A glutamate on a loop of bacterial peptide deformylase offers a binder a negative charge, flanked by the rings of a proline and a tyrosine. Elsewhere, the site on this target presents a run of alanines and a loop rich in charged residues. Every binding verdict here is computed from a predicted structure, and nothing is measured.

Target sequence: MILPVVKYGHPMLRQKGARIEKITPAVKKLIDDMLETMHAAAGVGLAAQQVGHALQLTVIDVRESKDRPSTLELKGKPAEVAGFMPLVLMNPEITPVGKPVAGAEGCLSFPEIYADIVRPESVDVVGMNEKGERIEFRCGGLLARAVQHERDHLRGILFIDRMSAETKKELKPPLDRLQTATKAALKKQDE

Starting minibinder, 65 residues: SAEEILREMYRIFYRYIIYGNYPSAKEQLKKMKEFAEKNGIDLESIKFPKSSKSLSEYEEELEKQ

The two are predicted to dock like this:
Amino acid sequence: MILPVVKYGHPMLRQKGARIEKITPAVKKLIDDMLETMHAAAGVGLAAQQVGHALQLTVIDVRESKDRPSTLELKGKPAEVAGFMPLVLMNPEITPVGKPVAGAEGCLSFPEIYADIVRPESVDVVGMNEKGERIEFRCGGLLARAVQHERDHLRGILFIDRMSAETKKELKPPLDRLQTATKAALKKQDE
Amino acid sequence: SAEEILREMYRIFYRYIIYGNYPSAKEQLKKMKEFAEKNGIDLESIKFPKSSKSLSEYEEELEKQ
């Protein structure tokens, strides 16, 4: 099922996610729905908060992003990114590995808003997959950026929080308009 | 409205562009043209969100991919 994606201004985007201890039927259904929702929207990542759930759950798929490459290392050895996608990641912990690099980011909760965001070029990741298994990997490029972006969502942190002061000033008008539209839509839903 | 639907189709197109998924971007642009034609919309008359390039410019670049 394609789920509604909440937009900037919705309070769910600021909620910290609860840990997922076990893969219940409800969690499994949410994973499947999040994957469908992300793919239909041409997104490369989606966090549970964006679909109305305060859980430490994200899905990522960068396999179609040919011009923005990713790297993956499993047990210290290069591995194929495409075979690791789609990535279902729960309870992630990340450790910066590489130097800071600027890169363009957008978000399905911020339609038509994009900014360059500085993040570590690589990260080490530990988490749980959709089978309840512990996974550990190092990733770089677009995959590393996506993982960091999505982990921020799970902590109630948005990519606009990481903008430069200049970018924040430039984007304030469209961000304010989006927030106002979202709040108006929420009020209409409650009637 | 048809214009709101076309704007959503453009948002999907632009995400394909910015993430470098050019095959899907080409396909999405084709869908936008077909939708605009079917609904009697001049695609060039629709004011899309701020972009550094027009749809015609994107089309030319995509043909080179």

The binder's first helix supplies most of the starting contacts, including salt bridges from Arg7 and Arg11 to that glutamate, target Glu112. Each trial makes mutations in the best binder so far, called the template.

Trial 1 is R15E/Y19N/N21H. Binder Arg15 hydrogen-bonds to the backbone of target Ala41, binder Tyr19 rests against target Val44 and Leu142, and binder Asn21 meets target Glu64. Is the variant predicted to bind less well than the template?

Result: Yes, far less well, and the prediction gives no reliable pose. Reversing a charge and removing an aromatic ring could both be costly, but the effects cannot be separated.

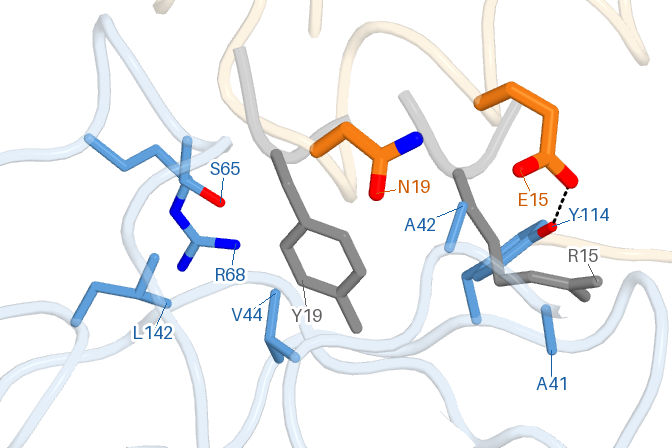
Y19N and R15E near target Ala41, Ala42, Val44 and Leu142, with old side chains gray, new ones orange and target residues blue. Only one of the repeated predictions is pictured each time, with dashes for its possible hydrogen bonds; the text goes by what most predictions agree on, which may be fewer bonds.

Trial 2 is Y14D/G20W. Binder Tyr14 lies against target Tyr114, and binder Gly20 shares a backbone hydrogen bond with target Lys66. Would you expect less or more avid binding?

Result: Far less avid in the model, with no dependable placement. Aspartate may forfeit the ring packing, or tryptophan may crowd the turn after the first helix.

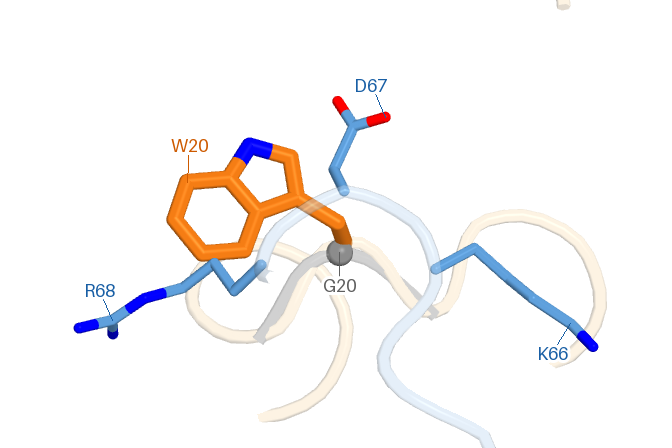
G20W overlaid on the template's pose, near target Lys66, Asp67 and Arg68.

Trial 3 is Y16F. Binder Tyr16, in the first helix, leans on target Ala42. Is the variant predicted to bind more tightly than the template?

Result: No, predicted binding is far weaker, and the pose is uncertain. Only a hydroxyl is removed, which suggests that it matters, although the contacts do not show why.

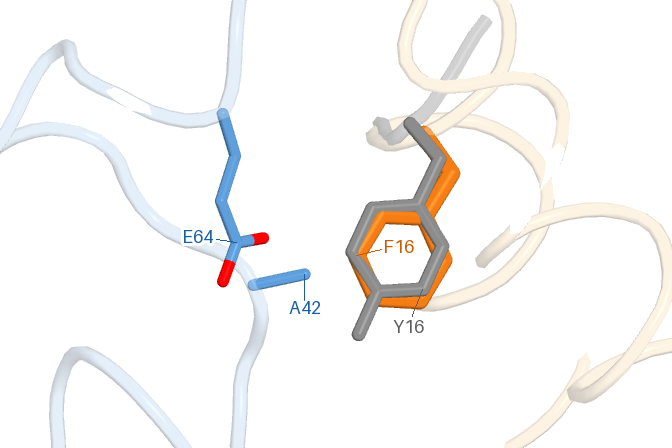
Y16F beside target Ala42 and Glu64.

Trial 4 is R11L/G20L. Binder Arg11 touches target Pro111 and pairs with Glu112, while binder Gly20 bonds to the backbone of target Lys66. In what direction, if any, does predicted binding move?

Result: Sharply downward, with no convincing complex. A lost salt bridge, added bulk in the turn, or both may be responsible.

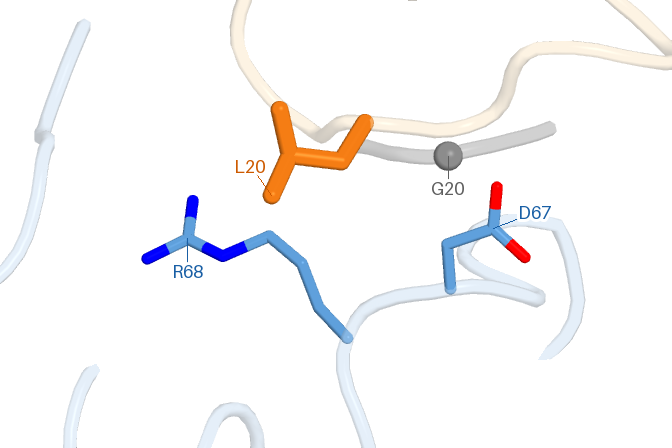
G20L near target Asp67 and Arg68.

Trial 5 is R11N/N21Y. It replaces the arginine paired with target Glu112 and the loop asparagine resting on target Glu64. Is modelled binding preserved, improved or reduced?

Result: Greatly reduced, and the binder cannot be placed reliably. Asparagine lacks arginine's charge, but the bulky new tyrosine could also contribute.

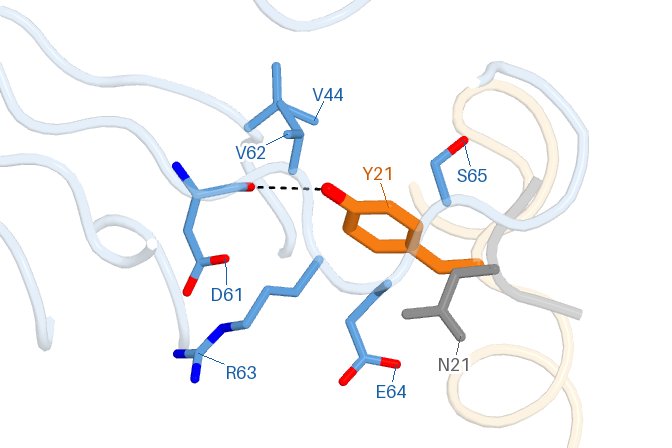
N21Y near target Val44 and the stretch from Asp61 to Ser65.

Trial 6 is I12K. Binder Ile12, in the first helix, sits against target Ala41. Is the variant expected to bind less well than the template?

Result: No, it is predicted to bind far better, and it becomes the template. Binder Lys12 hydrogen-bonds to the backbone of target Ala40 and lies along Ala42, while binder Tyr19 gains a hydrogen bond to the backbone of target Gly106. Lysine probably suits the end of this target helix because its amine can reach an exposed carbonyl while its carbon chain still packs.

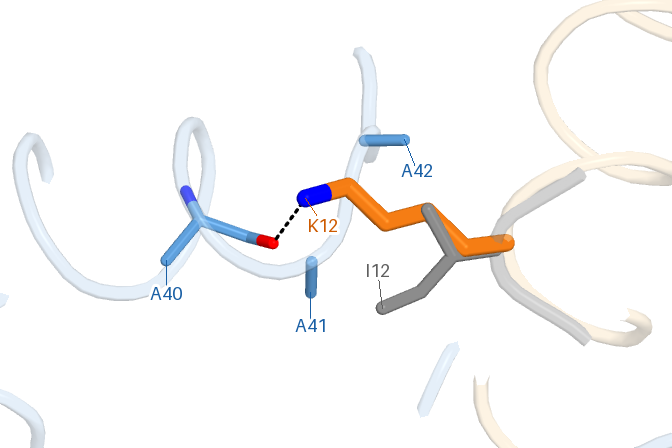
I12K beside target Ala40, Ala41 and Ala42.

Trial 7 is Y22M/K50Q. Binder Tyr22, in the second helix, rests on target Asp67, and binder Lys50, in a loop, only grazes target Glu112 and Leu171. Can you tell whether predicted binding becomes less or more avid?

Result: Far less avid, with no trustworthy pose predicted. The modest contacts at these positions do not explain so large a loss.

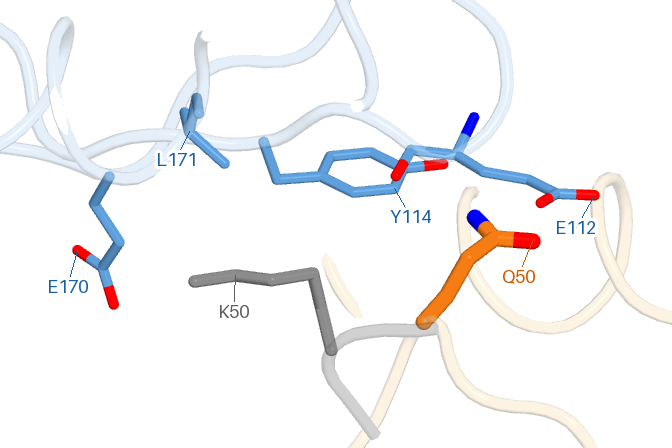
K50Q overlaid on the template's pose, near target Glu112, Tyr114, Glu170 and Leu171.

Trial 8 is Y22M alone, replacing the ring that rests on target Asp67. Does the variant bind more tightly in the model?

Result: No, predicted binding is about the same, and the template stays. Binder Met22 also lies against target Asp67, so the ring seems dispensable. This points to K50Q as the likelier problem in trial 7.

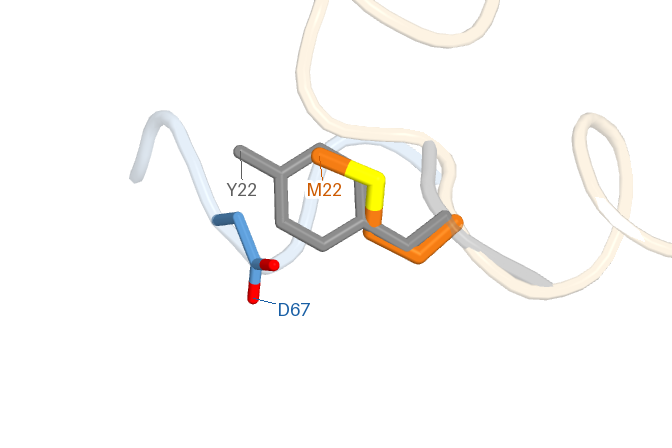
Y22M beside target Asp67.

Trial 9 is R11Y/Q65R. Binder Arg11 forms its salt bridge with target Glu112, and Gln65, at the binder's tail, brushes target Asp67. Which way, if any, does computed binding move?

Result: Downward. Binder Tyr11 hydrogen-bonds to target Glu112, but the salt bridges from binder positions 7 and 11 are both gone. A new one between binder Arg65 and target Asp67 apparently fails to compensate.

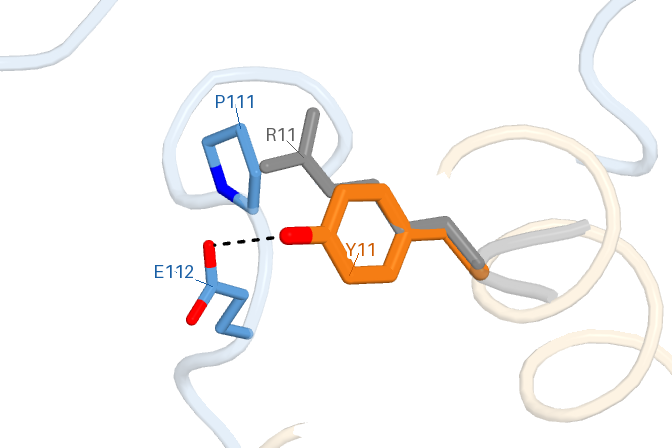
R11Y beside target Pro111 and Glu112.

Trial 10 is R11Y alone, replacing the arginine that lies across target Pro111 and Glu112. Is predicted binding preserved, improved or reduced?

Result: Reduced. The tyrosine keeps the packing and hydrogen-bonds to target Glu112, yet binder Arg7 again loses its salt bridge. A neutral hydroxyl seems a poor substitute for a positive charge here.

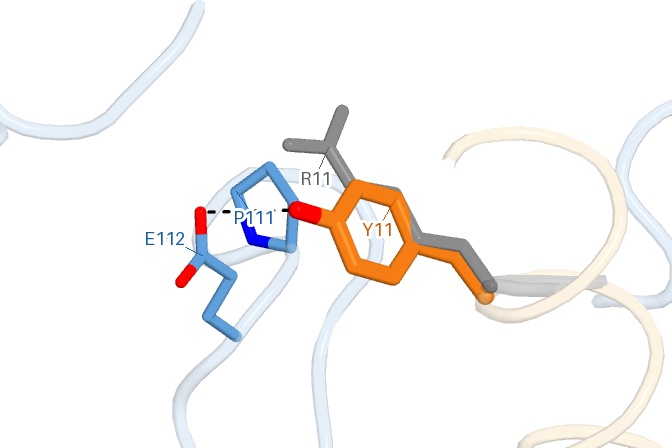
R11Y with target Pro111 and Glu112.

Trial 11 is Y19L/Y22H/K50R. Binder Tyr19 touches target Val44 and hydrogen-bonds with Ser65 and Gly106. Binder Tyr22 meets target Asp67, and binder Lys50 skims target Glu112 and Leu171. Is the variant predicted to bind less well than the template?

Result: Yes, far less well, with no clear pose predicted. Leucine cannot supply tyrosine's hydrogen bond to the target backbone, a plausible cause, though the other mutations may share the blame.

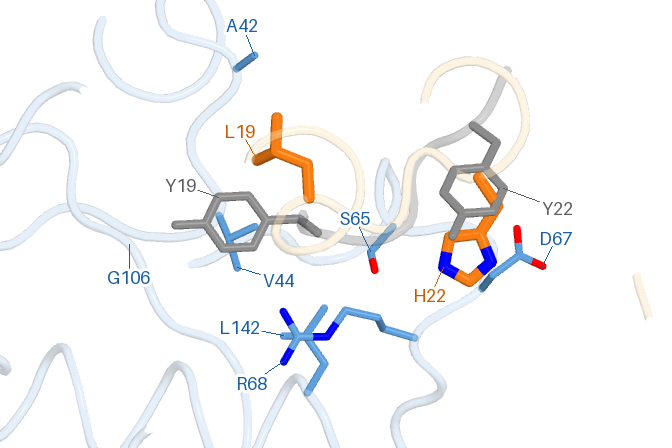
Y19L and Y22H near target Val44, Ser65, Asp67 and Gly106.

Trial 12 is K50Q alone, changing the lysine that lightly touches target Glu112 and Leu171. Would you expect less or more avid binding than the template's?

Result: Far less avid in the prediction, and the placement is unreliable. This mutation is enough to reproduce the loss in trial 7. The lysine's slight contacts explain little, but its charge may help near this acidic surface.

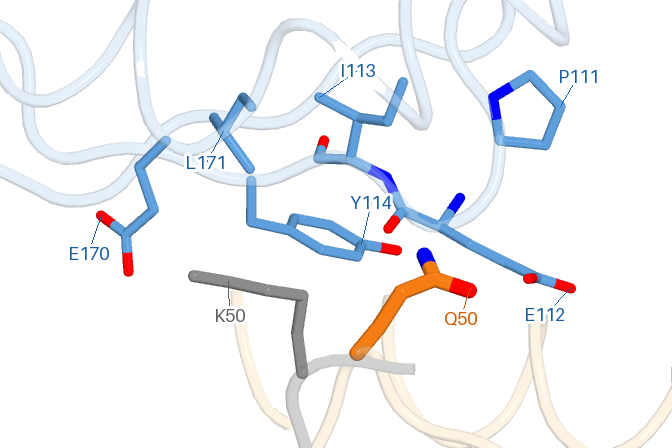
K50Q overlaid on the template's pose, with target Glu112, Tyr114, Glu170 and Leu171.

Trial 13 is L6Y/Y22M/S52K. Binder Leu6, in the first helix, and Ser52, in a loop, have no lasting contact with the target, while binder Tyr22 rests on target Asp67. Is the variant predicted to bind more tightly?

Result: Yes, predicted binding is tighter, and this becomes the template. Binder Tyr6 and Lys52 make no consistent contact either, and Met22 hardly reaches target Asp67. Binder Arg15 regains the packing against target Ala42 that it has in the starting design. The benefit may be indirect, and no single mutation can be credited.

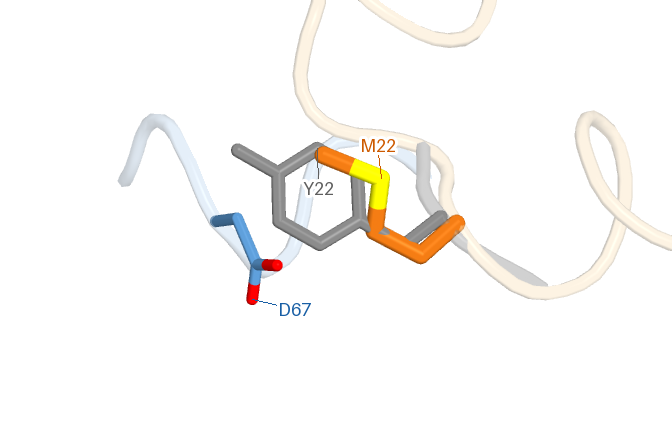
Y22M next to target Asp67.

Trial 14 is K50Q/Q65R. In the new template, binder Lys50 forms a salt bridge with target Glu170, and binder Gln65 has no regular partner on the target. In what direction, if any, does modelled binding move?

Result: Upward, and both mutations join the template. Binder Gln50 hydrogen-bonds to target Glu170 and packs against Leu171. Binder Arg65 forms a salt bridge with target Asp67, and binder Met22 settles against the same aspartate. Both mutations appear in earlier losing variants, so their value seems to depend on each other or on the changed template.

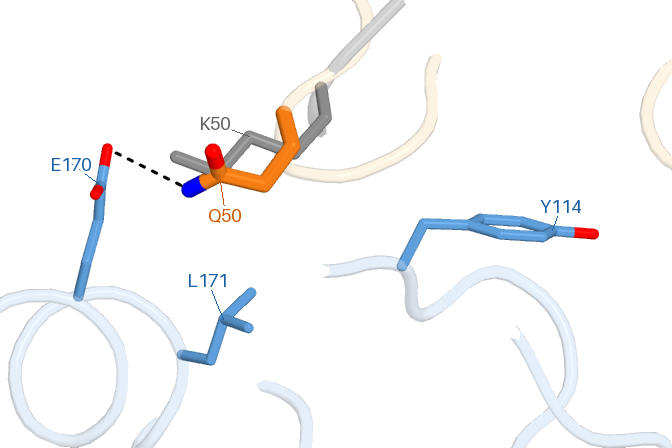
K50Q near target Tyr114, Glu170 and Leu171.

Trial 15 is R11W. Binder Arg11 still touches target Pro111 and pairs with Glu112. Is computed binding preserved, improved or reduced?

Result: Reduced. Tryptophan covers the same residues without a salt bridge. Binder Gln50 switches its hydrogen bond from target Glu170 to the Tyr114 backbone, and binder Arg15 and Phe48 lose their packing against target Ala42 and Tyr114, respectively. As with tyrosine, a ring apparently cannot replace the charge.

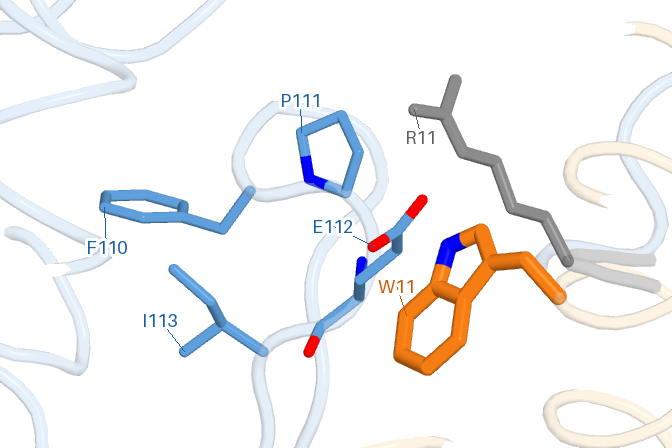
R11W beside target Phe110, Pro111, Glu112 and Ile113.

Trial 16 is F48L. Binder Phe48, in a loop, lies against target Glu112 and Tyr114. Is the variant expected to bind less well?

Result: No, it is predicted to bind about as well, and the template stays. Binder Leu48 touches target Glu112 but not Tyr114, whose backbone now takes binder Gln50's hydrogen bond from target Glu170. Binder Arg15 and Pro49 lose their packing against target Ala42 and Pro174, respectively. These contacts seem to tolerate some rearrangement.

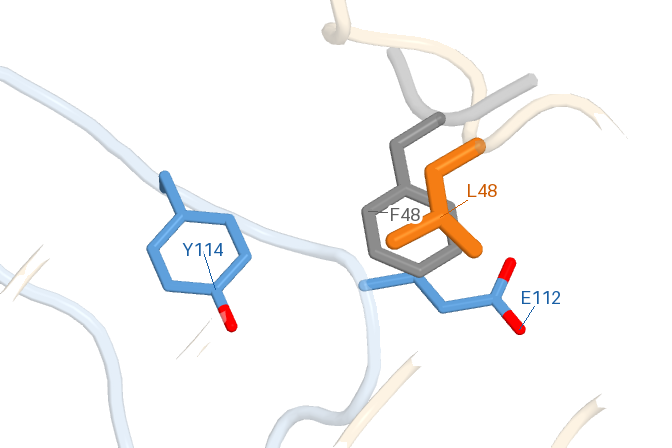
F48L beside target Glu112 and Tyr114.

Trial 17 is I18S/G20S/P49F. Binder Ile18 packs against target Tyr114 and bonds through its backbone to target Arg68. Binder Gly20 makes backbone hydrogen bonds with target Lys66 and Asp67, and binder Pro49 meets target Pro174. Is predicted binding less or more avid?

Result: Far less avid, with no credible complex modelled. Lost hydrophobic packing or a distorted loop could explain it, but no mutation is isolated.

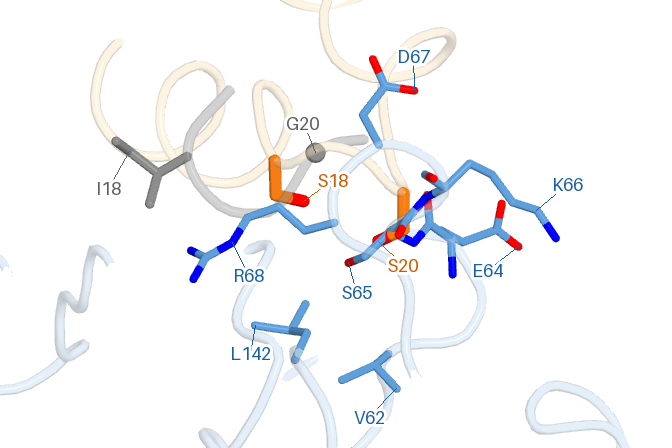
G20S and I18S overlaid on the template's pose, near target Lys66, Asp67, Arg68 and Leu142.

Trial 18 is R11Y/N21L/R65W. Binder Arg11 and Arg65 pair with target Glu112 and Asp67, respectively, and binder Asn21 touches target Glu64. Is the variant predicted to bind more tightly than the template?

Result: No, predicted binding is far weaker, and the pose is unresolved. Removing positive charges from two acidic patches probably contributes, while the leucine's effect is unknown.

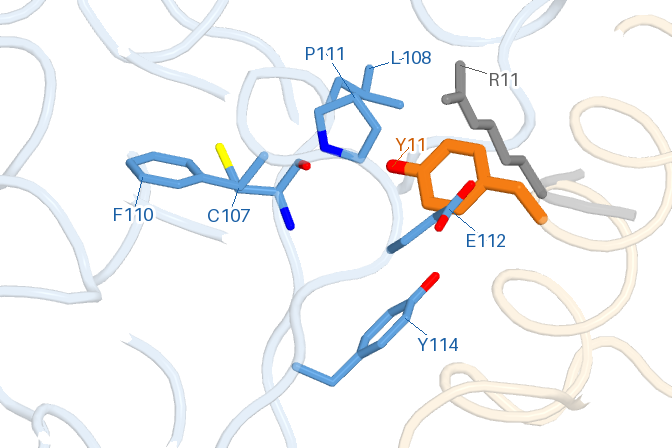
R11Y near target Leu108, Pro111, Glu112 and Tyr114.

The best design is the template from trial 14, which carries L6Y/I12K/Y22M/K50Q/S52K/Q65R. Its interface is modelled with confidence, and it is predicted to bind far better than the starting design.

Final sequence: SAEEIYREMYRKFYRYIIYGNMPSAKEQLKKMKEFAEKNGIDLESIKFPQSKKSLSEYEEELEKR

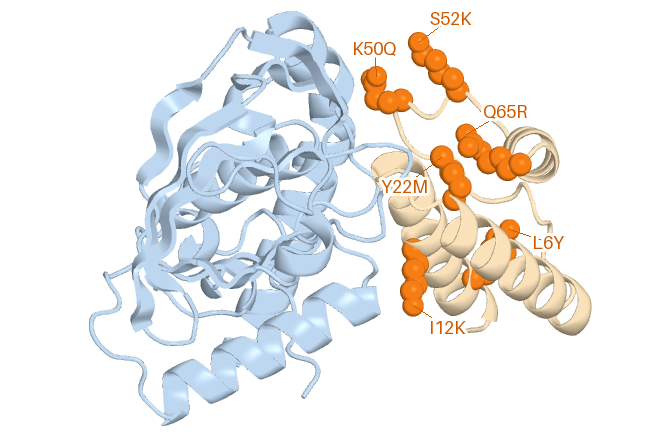
The whole final complex, with the target pale blue, the binder pale orange and side chains that differ from the start as orange spheres.

The predictions favor a binder whose first helix brings positive charge to target Glu112 and hydrogen-bond donors to the backbone of target Ala40 and Ala41. That means arginines at binder positions 7, 11 and 15, and lysine at 12, the clearest single gain. They also favor tyrosine at binder position 16. Binder Tyr14, Ile18 and Tyr19 supply packing, while Gly20 and Asn21 meet the target's charged loop. Keeping these five is prudent, although each is changed only alongside other mutations.

Binder position 22 accepts tyrosine or methionine, and position 48 phenylalanine or leucine. Glutamine at 50 with arginine at 65 is favored once L6Y/Y22M/S52K is present. The predictions argue against an aromatic ring at binder position 11, against removing the hydroxyl at 16, and against assuming that a mutation such as K50Q will behave alike in every template.